# Editing a minibinder against a molybdopterin synthase subunit

The target was the molybdopterin synthase sulfur carrier subunit from Actinomycetota.

Target sequence: MATLRLFASAREAAGCGSDTFPEKSVGALLDAAIGRYGTPFAEVLPTCRVWLNGEEADRETALQDSDEVAVLPPVSGGL

Starting binder sequence: MSAFLRLVARNLRSRAVRRFIRAMVALIHYLRVEGPKMSEEERRDLLDWLRRLWRHEKRKVYAALGVPPPPELSDEETTREMEEFYRNFKHQ

In silico complex, binder last:
Amino acid sequence: MATLRLFASAREAAGCGSDTFPEKSVGALLDAAIGRYGTPFAEVLPTCRVWLNGEEADRETALQDSDEVAVLPPVSGGL
Amino acid sequence: MSAFLRLVARNLRSRAVRRFIRAMVALIHYLRVEGPKMSEEERRDLLDWLRRLWRHEKRKVYAALGVPPPPELSDEETTREMEEFYRNFKHQ
Repeated sequence: MATLRLFASAREAAGCGSDTFPEKSVGALLDAAIGRYGTPFAEVLPTCRVWLNGEEADRETALQDSDEVAVLPPVSGGL
Repeated sequence: MSAFLRLVARNLRSRAVRRFIRAMVALIHYLRVEGPKMSEEERRDLLDWLRRLWRHEKRKVYAALGVPPPPELSDEETTREMEEFYRNFKHQ
């Protein structure tokens, strides 16, 4: 299972800092997370960068059991 | 500068090294900008994740360059290495 790491407004929307998912692609994992956490998370996610193992990830990127997917909302602007 | 950071500096033409620099600069920058806005617990979780990622990616760089990796640094030493890295490579 891959691990999802959640920060800032994504963490607040999901109500947890981490979770695990059996899905085998980044896109499938994020879709499952939307189902698990609901609308607040679904609304935050499109603003976020998604990282896998040191690279920003595409939805098609395959996952392995040791992988960590991090969801990083954008840097807060001063405006 | 640590032995690893000297290795990075000597190998800027390597695709593996350039990928490492790009990724780690972006993520350390995120921690530096967003970390102060987080609770202590959340900042610790982000730093813990980033140290795990740093160690993983550092091993990949050693492998790509054909250099045996040294013993793993402590958490405190790893954090200092990440800070030194950012200071030296943030403009690459």

All structures and binding effects described here were predicted by computation, and none was measured.

1. Given Y30S+K60F, predicted binding to the target dropped sharply from that of the starting design, the first running best. The binder's Y30, on helix 2, had rested against target L72, P73 and V75 and hydrogen-bonded to the P73 backbone, while its K60, on helix 3, only grazed target N53. The variant had no reliable pose. Losing the tyrosine was the likelier cause, though the two edits were not separated.

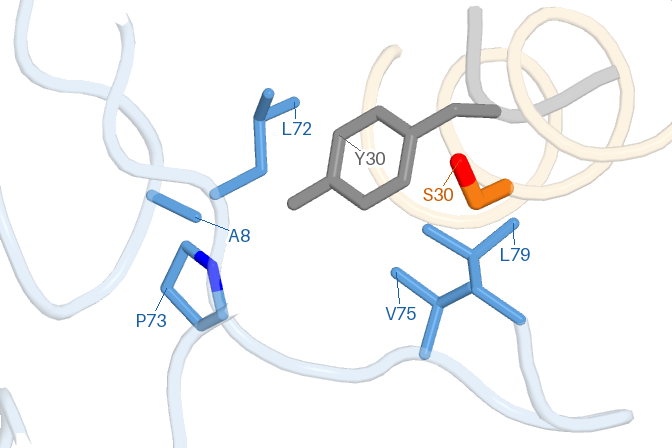
Y30S is shown with the old side chain gray, the new one orange, and target residues including L72, P73 and V75 blue. Here and below, any dashes link polar atoms that lie close in one sampled model; the text follows the consensus of the predictions, so the two can differ.

2. Within the binder, R52H+L53F greatly decreased predicted affinity. On helix 3, binder R52 had formed a salt bridge with target E68, despite lying near the positive target R5, whereas histidine hardly reached E68. Phenylalanine at binder position 53 met target N53 and G54, as leucine had. The lost charge pair, the added bulk or both could have been responsible.

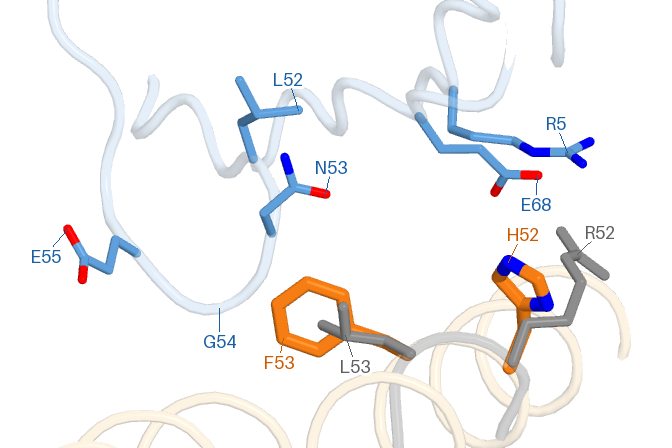
R52H+L53F is shown with target R5, N53, G54 and E68.

3. With the W49F variant, the prediction was much worse binding. The binder's W49, on helix 3, had spanned target W51, E68 and A70. Phenylalanine kept the last two but lost W51, which suggested that a single ring covered this surface less well than tryptophan's two.

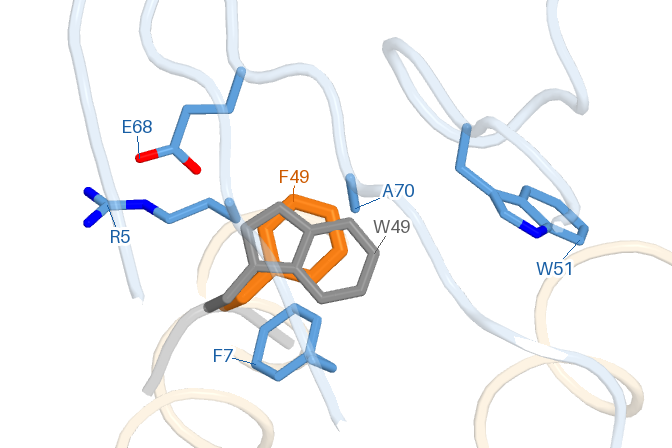
W49F appears beside target W51, E68 and A70.

4. The D45E variant was expected to bind about as well as the running best. At this helix 3 position, aspartate and glutamate each formed a salt bridge with target R11, so the pairing apparently tolerated a longer side chain. The edit was not carried forward.

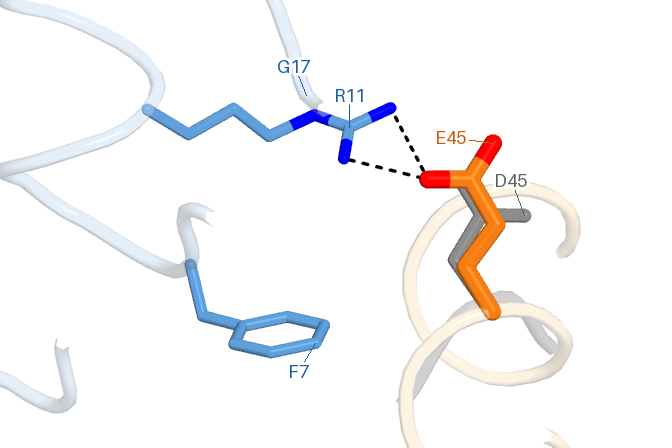
D45E is drawn with target F7, R11 and G17.

5. In the model, the M24P+Y30G variant bound far less strongly than the running best. Binder M24, on helix 2, had no consistent contact with the target, but proline tends to disrupt helices. Glycine also favors helices poorly, and it removed the ring that had covered target L72, P73 and V75. No dependable pose emerged, and either edit could have done the damage.

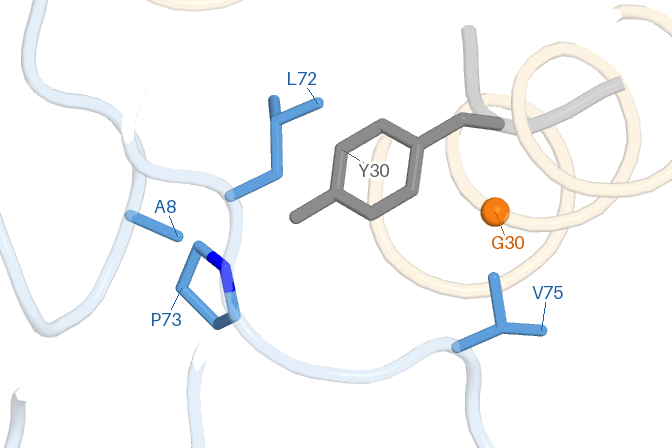
Y30G is shown near target L72, P73 and V75.

6. Given L27W+E34V, computed binding fell steeply. On helix 2, binder L27 had leaned on target W51, but tryptophan met target L72 and V75 instead, in a shifted pose. Binder E34 had touched V75 and hydrogen-bonded to the target's S76 backbone, while valine made no lasting contact. The binder's Y30 also lost its hold on target L72 and P73, perhaps because the new tryptophan competed for the same patch.

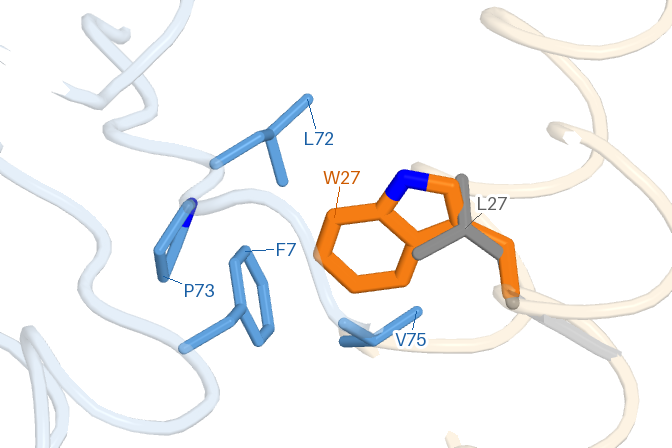
L27W is shown with target L72, P73 and V75, with the old binder laid onto the new pose.

7. The L27H edit decreased the binder's predicted affinity. Histidine still lay against target W51, and binder H56 gained a contact with target N53, so the contacts alone did not explain the decline. A polar ring may have suited the tryptophan surface less well than leucine's hydrocarbon did.

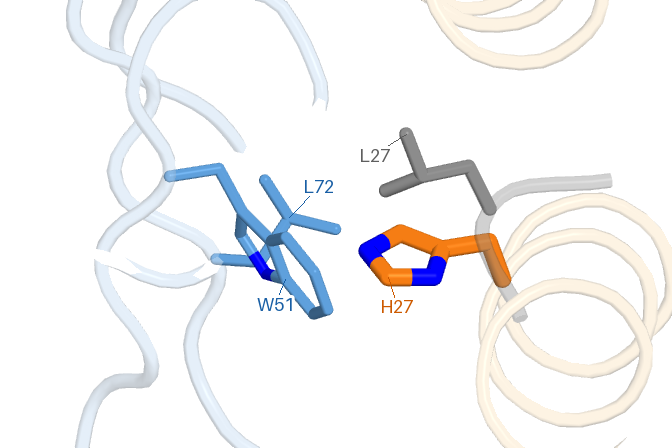
L27H appears with target W51 and L72.

8. For the L27F variant, the prediction was worse binding. Phenylalanine kept the contact with target W51 and added target L72, and binder K37 gained a hydrogen bond to target S76. These extra contacts brought no advantage. Since phenylalanine is hydrophobic too, the position probably depended on shape as well as on being nonpolar.

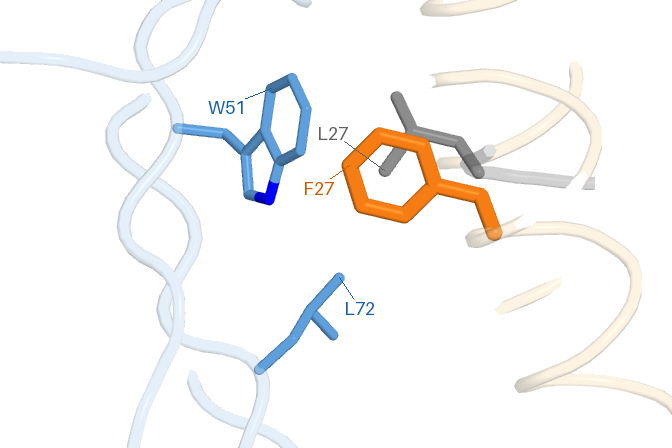
L27F is drawn beside target W51 and L72.

9. The W49L variant was expected to bind less tightly than the running best. Leucine gave up tryptophan's contacts with target W51, E68 and A70 and touched target F7 instead, while binder E57 came near the similarly charged target E55. Again a smaller side chain seemed to cover the site poorly, though the contacts did not show why leucine cost less than phenylalanine.

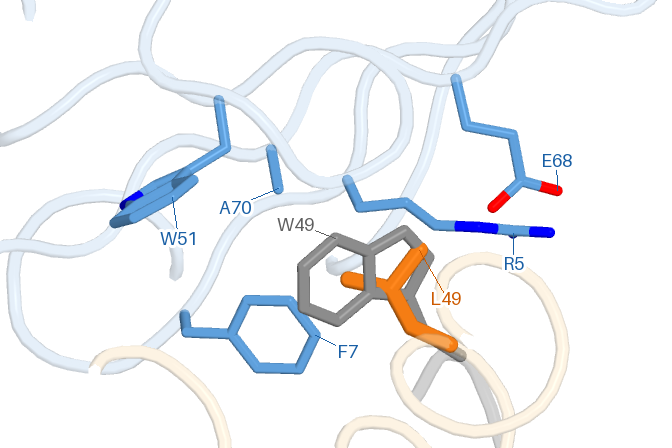
W49L is shown among target F7, W51, E68 and A70.

10. As modelled, the R19H+L27F variant bound far less strongly than the running best. Binder R19, on helix 2, had lain against target E55 in a salt bridge, and histidine kept no stable contact. Binder F27 touched target W51 and L72, as it had alone. The drop exceeded that of L27F by itself, which pointed to an added cost from losing the arginine.

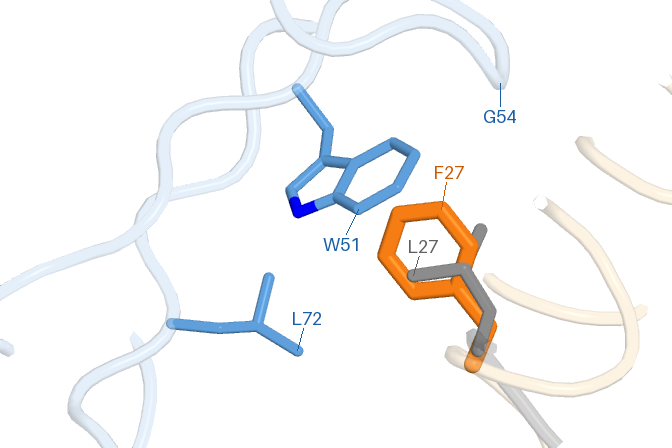
L27F appears with target W51, G54 and L72.

11. Given L46V+L53F, predicted binding dropped heavily. On helix 3, binder L46 had sat against target F7, and binder L53 against target N53 and G54. The variant could not be placed with confidence, so its contacts were unknown. Both variants containing L53F had now fared badly, casting suspicion on a large ring there, but neither tested it alone.

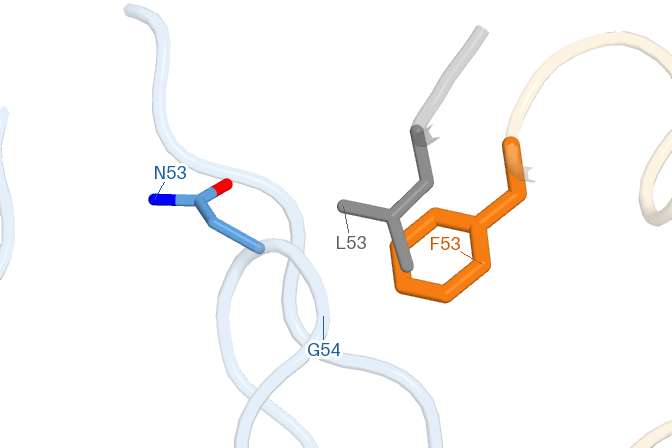
L53F is shown next to target N53 and G54.

12. Within the binder, L27F+L46M decreased computed affinity. Binder F27 again reached target W51 and L72, and methionine preserved leucine's contact with target F7. Elsewhere, binder K37 gained a hydrogen bond to target S76, and binder W49 lost target W51. The decline resembled that of L27F alone, so methionine appeared neither to rescue it nor to add much harm.

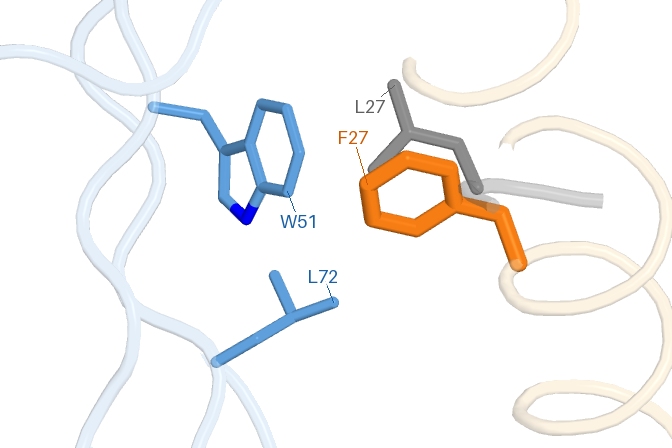
L27F is drawn with target W51 and L72.

13. With the E34I variant, the prediction was much better binding. Isoleucine gave up glutamate's hydrogen bond to the target's S76 backbone but stayed against target V75, and binder M38 gained a contact with target F7. A hydrocarbon plausibly suited V75 better than a charged group, which is costly to shield from water. Valine had made no lasting contact here, but it was shorter and came with L27W in a shifted pose. E34I was carried forward as the new running best.

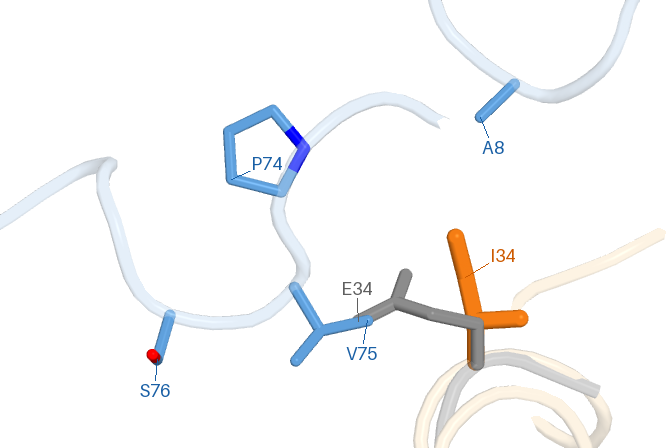
E34I is shown beside target P74, V75 and S76.

14. The A23K+H56F variant was expected to bind less tightly than the new running best. Binder A23, on helix 2, had touched target W51. Lysine kept that contact and added a hydrogen bond to the target's G54 backbone and a salt bridge with target E55. On helix 3, binder F56 settled against target N53, which histidine had only brushed. However, binder W49, L53 and E57 lost their packing against target E68, N53 and G54 respectively, which may have outweighed the gains.

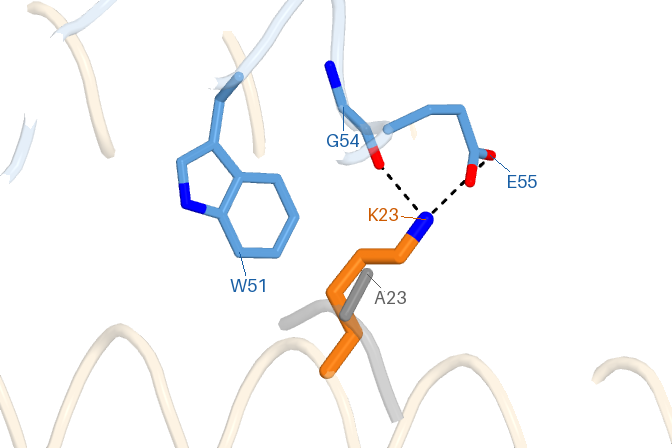
A23K appears with target W51, G54 and E55.

15. In the model, the A23Y variant bound far less strongly than the running best. Tyrosine touched target W51, as alanine had, and added no hydrogen bond. The same three helix 3 contacts disappeared as in the previous variant, suggesting that a large side chain at binder position 23 kept the neighboring helix from seating closely.

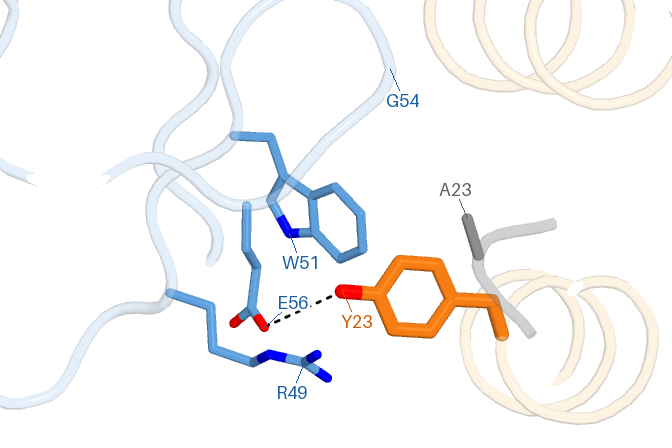
A23Y is drawn near target R49, W51 and G54.

16. Given L27I, predicted binding fell sharply. Isoleucine still met target W51, and binder K60 gained a hydrogen bond to the target's N53 backbone, but binder Y30 no longer packed against target P73. Isoleucine is the same size as leucine but branches closer to the backbone, and that difference may have disturbed the tyrosine one helical turn away.

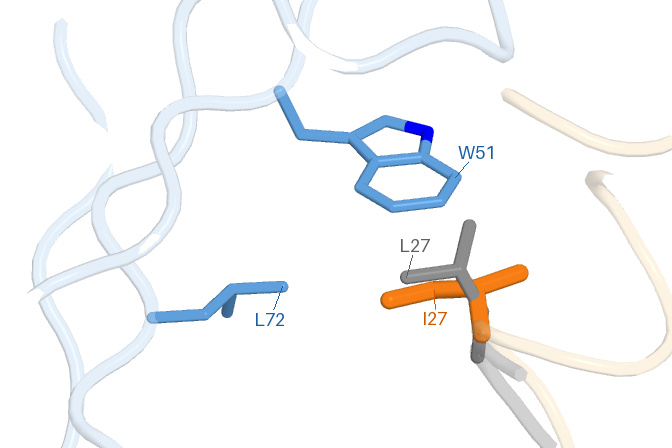
L27I is shown with target W51 and L72.

17. Within the binder, A23N+L53V increased predicted affinity. Asparagine kept alanine's contact with target W51 and hydrogen-bonded to target E55 and the G54 backbone. Valine held on to target N53 but let go of G54. Binder M24, A26 and W49 gained contacts with target G54, W51 and R5 respectively, although W49 left W51. Asparagine may have supplied polar bonds without lysine's length while valine made room, but neither edit was tested alone. Both joined E34I in the running best.

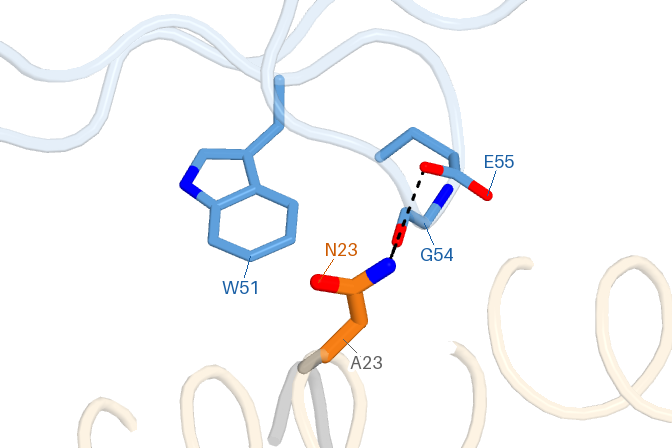
A23N appears beside target W51, G54 and E55.

18. For the Y30R variant, the prediction was much worse binding. Like tyrosine, arginine touched target L72 and V75 and hydrogen-bonded to the P73 backbone, but it also brought a positive charge against target R49. Binder L31 and I34 gained contacts with target L72 and P73 respectively, while binder N23 lost target W51 and both hydrogen bonds. Charge repulsion and the disturbance at N23 were plausible causes.

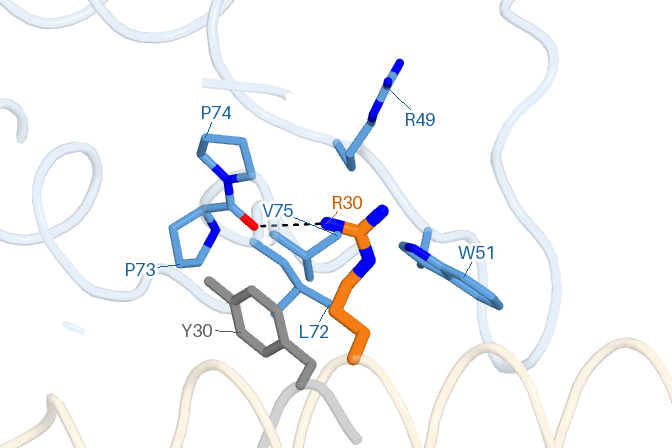
Y30R is drawn with target R49, L72, P73 and V75.

19. The L27H+E42K variant was expected to bind far less tightly than the running best. Binder E42, on helix 3, had hydrogen-bonded to the target's A8 backbone and lain against target R11. The variant took a different pose, with binder K42 on target W51, and binder H27 away from W51, touching target F7 and bonding to the A8 backbone. Reversing the charge beside R11 may have driven the move, though L27H had already been unfavorable alone.

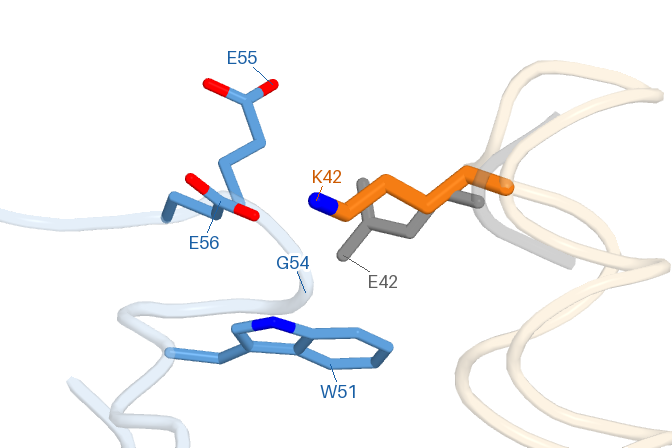
E42K is shown with target W51, G54 and E55, with the old binder laid onto the new pose.

The best design overall was variant 17, carrying A23N+E34I+L53V. It was predicted to bind far better than the starting design, and its interface was modelled with confidence.

Final binder sequence: MSAFLRLVARNLRSRAVRRFIRNMVALIHYLRVIGPKMSEEERRDLLDWLRRVWRHEKRKVYAALGVPPPPELSDEETTREMEEFYRNFKHQ

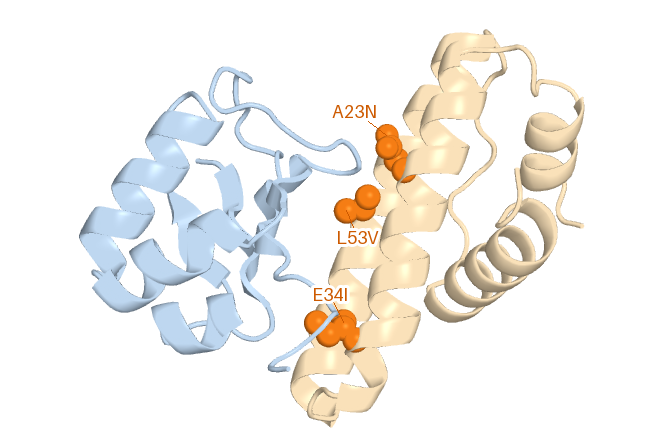
The final complex is shown with the target pale blue, the binder pale orange, and side chains that differ from the start as orange spheres.

The predictions favored a binder that engaged this target through helices 2 and 3. On helix 2, they preferred leucine at position 27 against target W51, and tyrosine at 30 across target L72 and V75, with a hydrogen bond to the P73 backbone. Isoleucine at binder position 34 gave the largest predicted gain, although its contact with V75 was not among those of the final model. Around target G54 and E55, the favored binder residues were a salt-bridging arginine at 19 and a compact, hydrogen-bonding asparagine at 23, the latter tested only with valine at 53.

On helix 3, the predictions favored a broad tryptophan at position 49, which finally covered target R5, F7, E68, A70 and L72. The best design also kept a hydrophobic residue at 46 against target F7, arginine at 52 paired with target E68, and acidic residues at 42 and 45 beside target R11, with either acid serving at 45. The evidence for binder positions 42, 46 and 52 came only from paired edits.

The predictions disfavored large side chains at binder position 23, smaller ones at 49, and every replacement tried at 27 and 30. They also argued, less directly, against a ring at 53 and positive charge beside target R11 or R49. New contacts did not by themselves signal better predicted binding, and several came with the loss of established contacts elsewhere.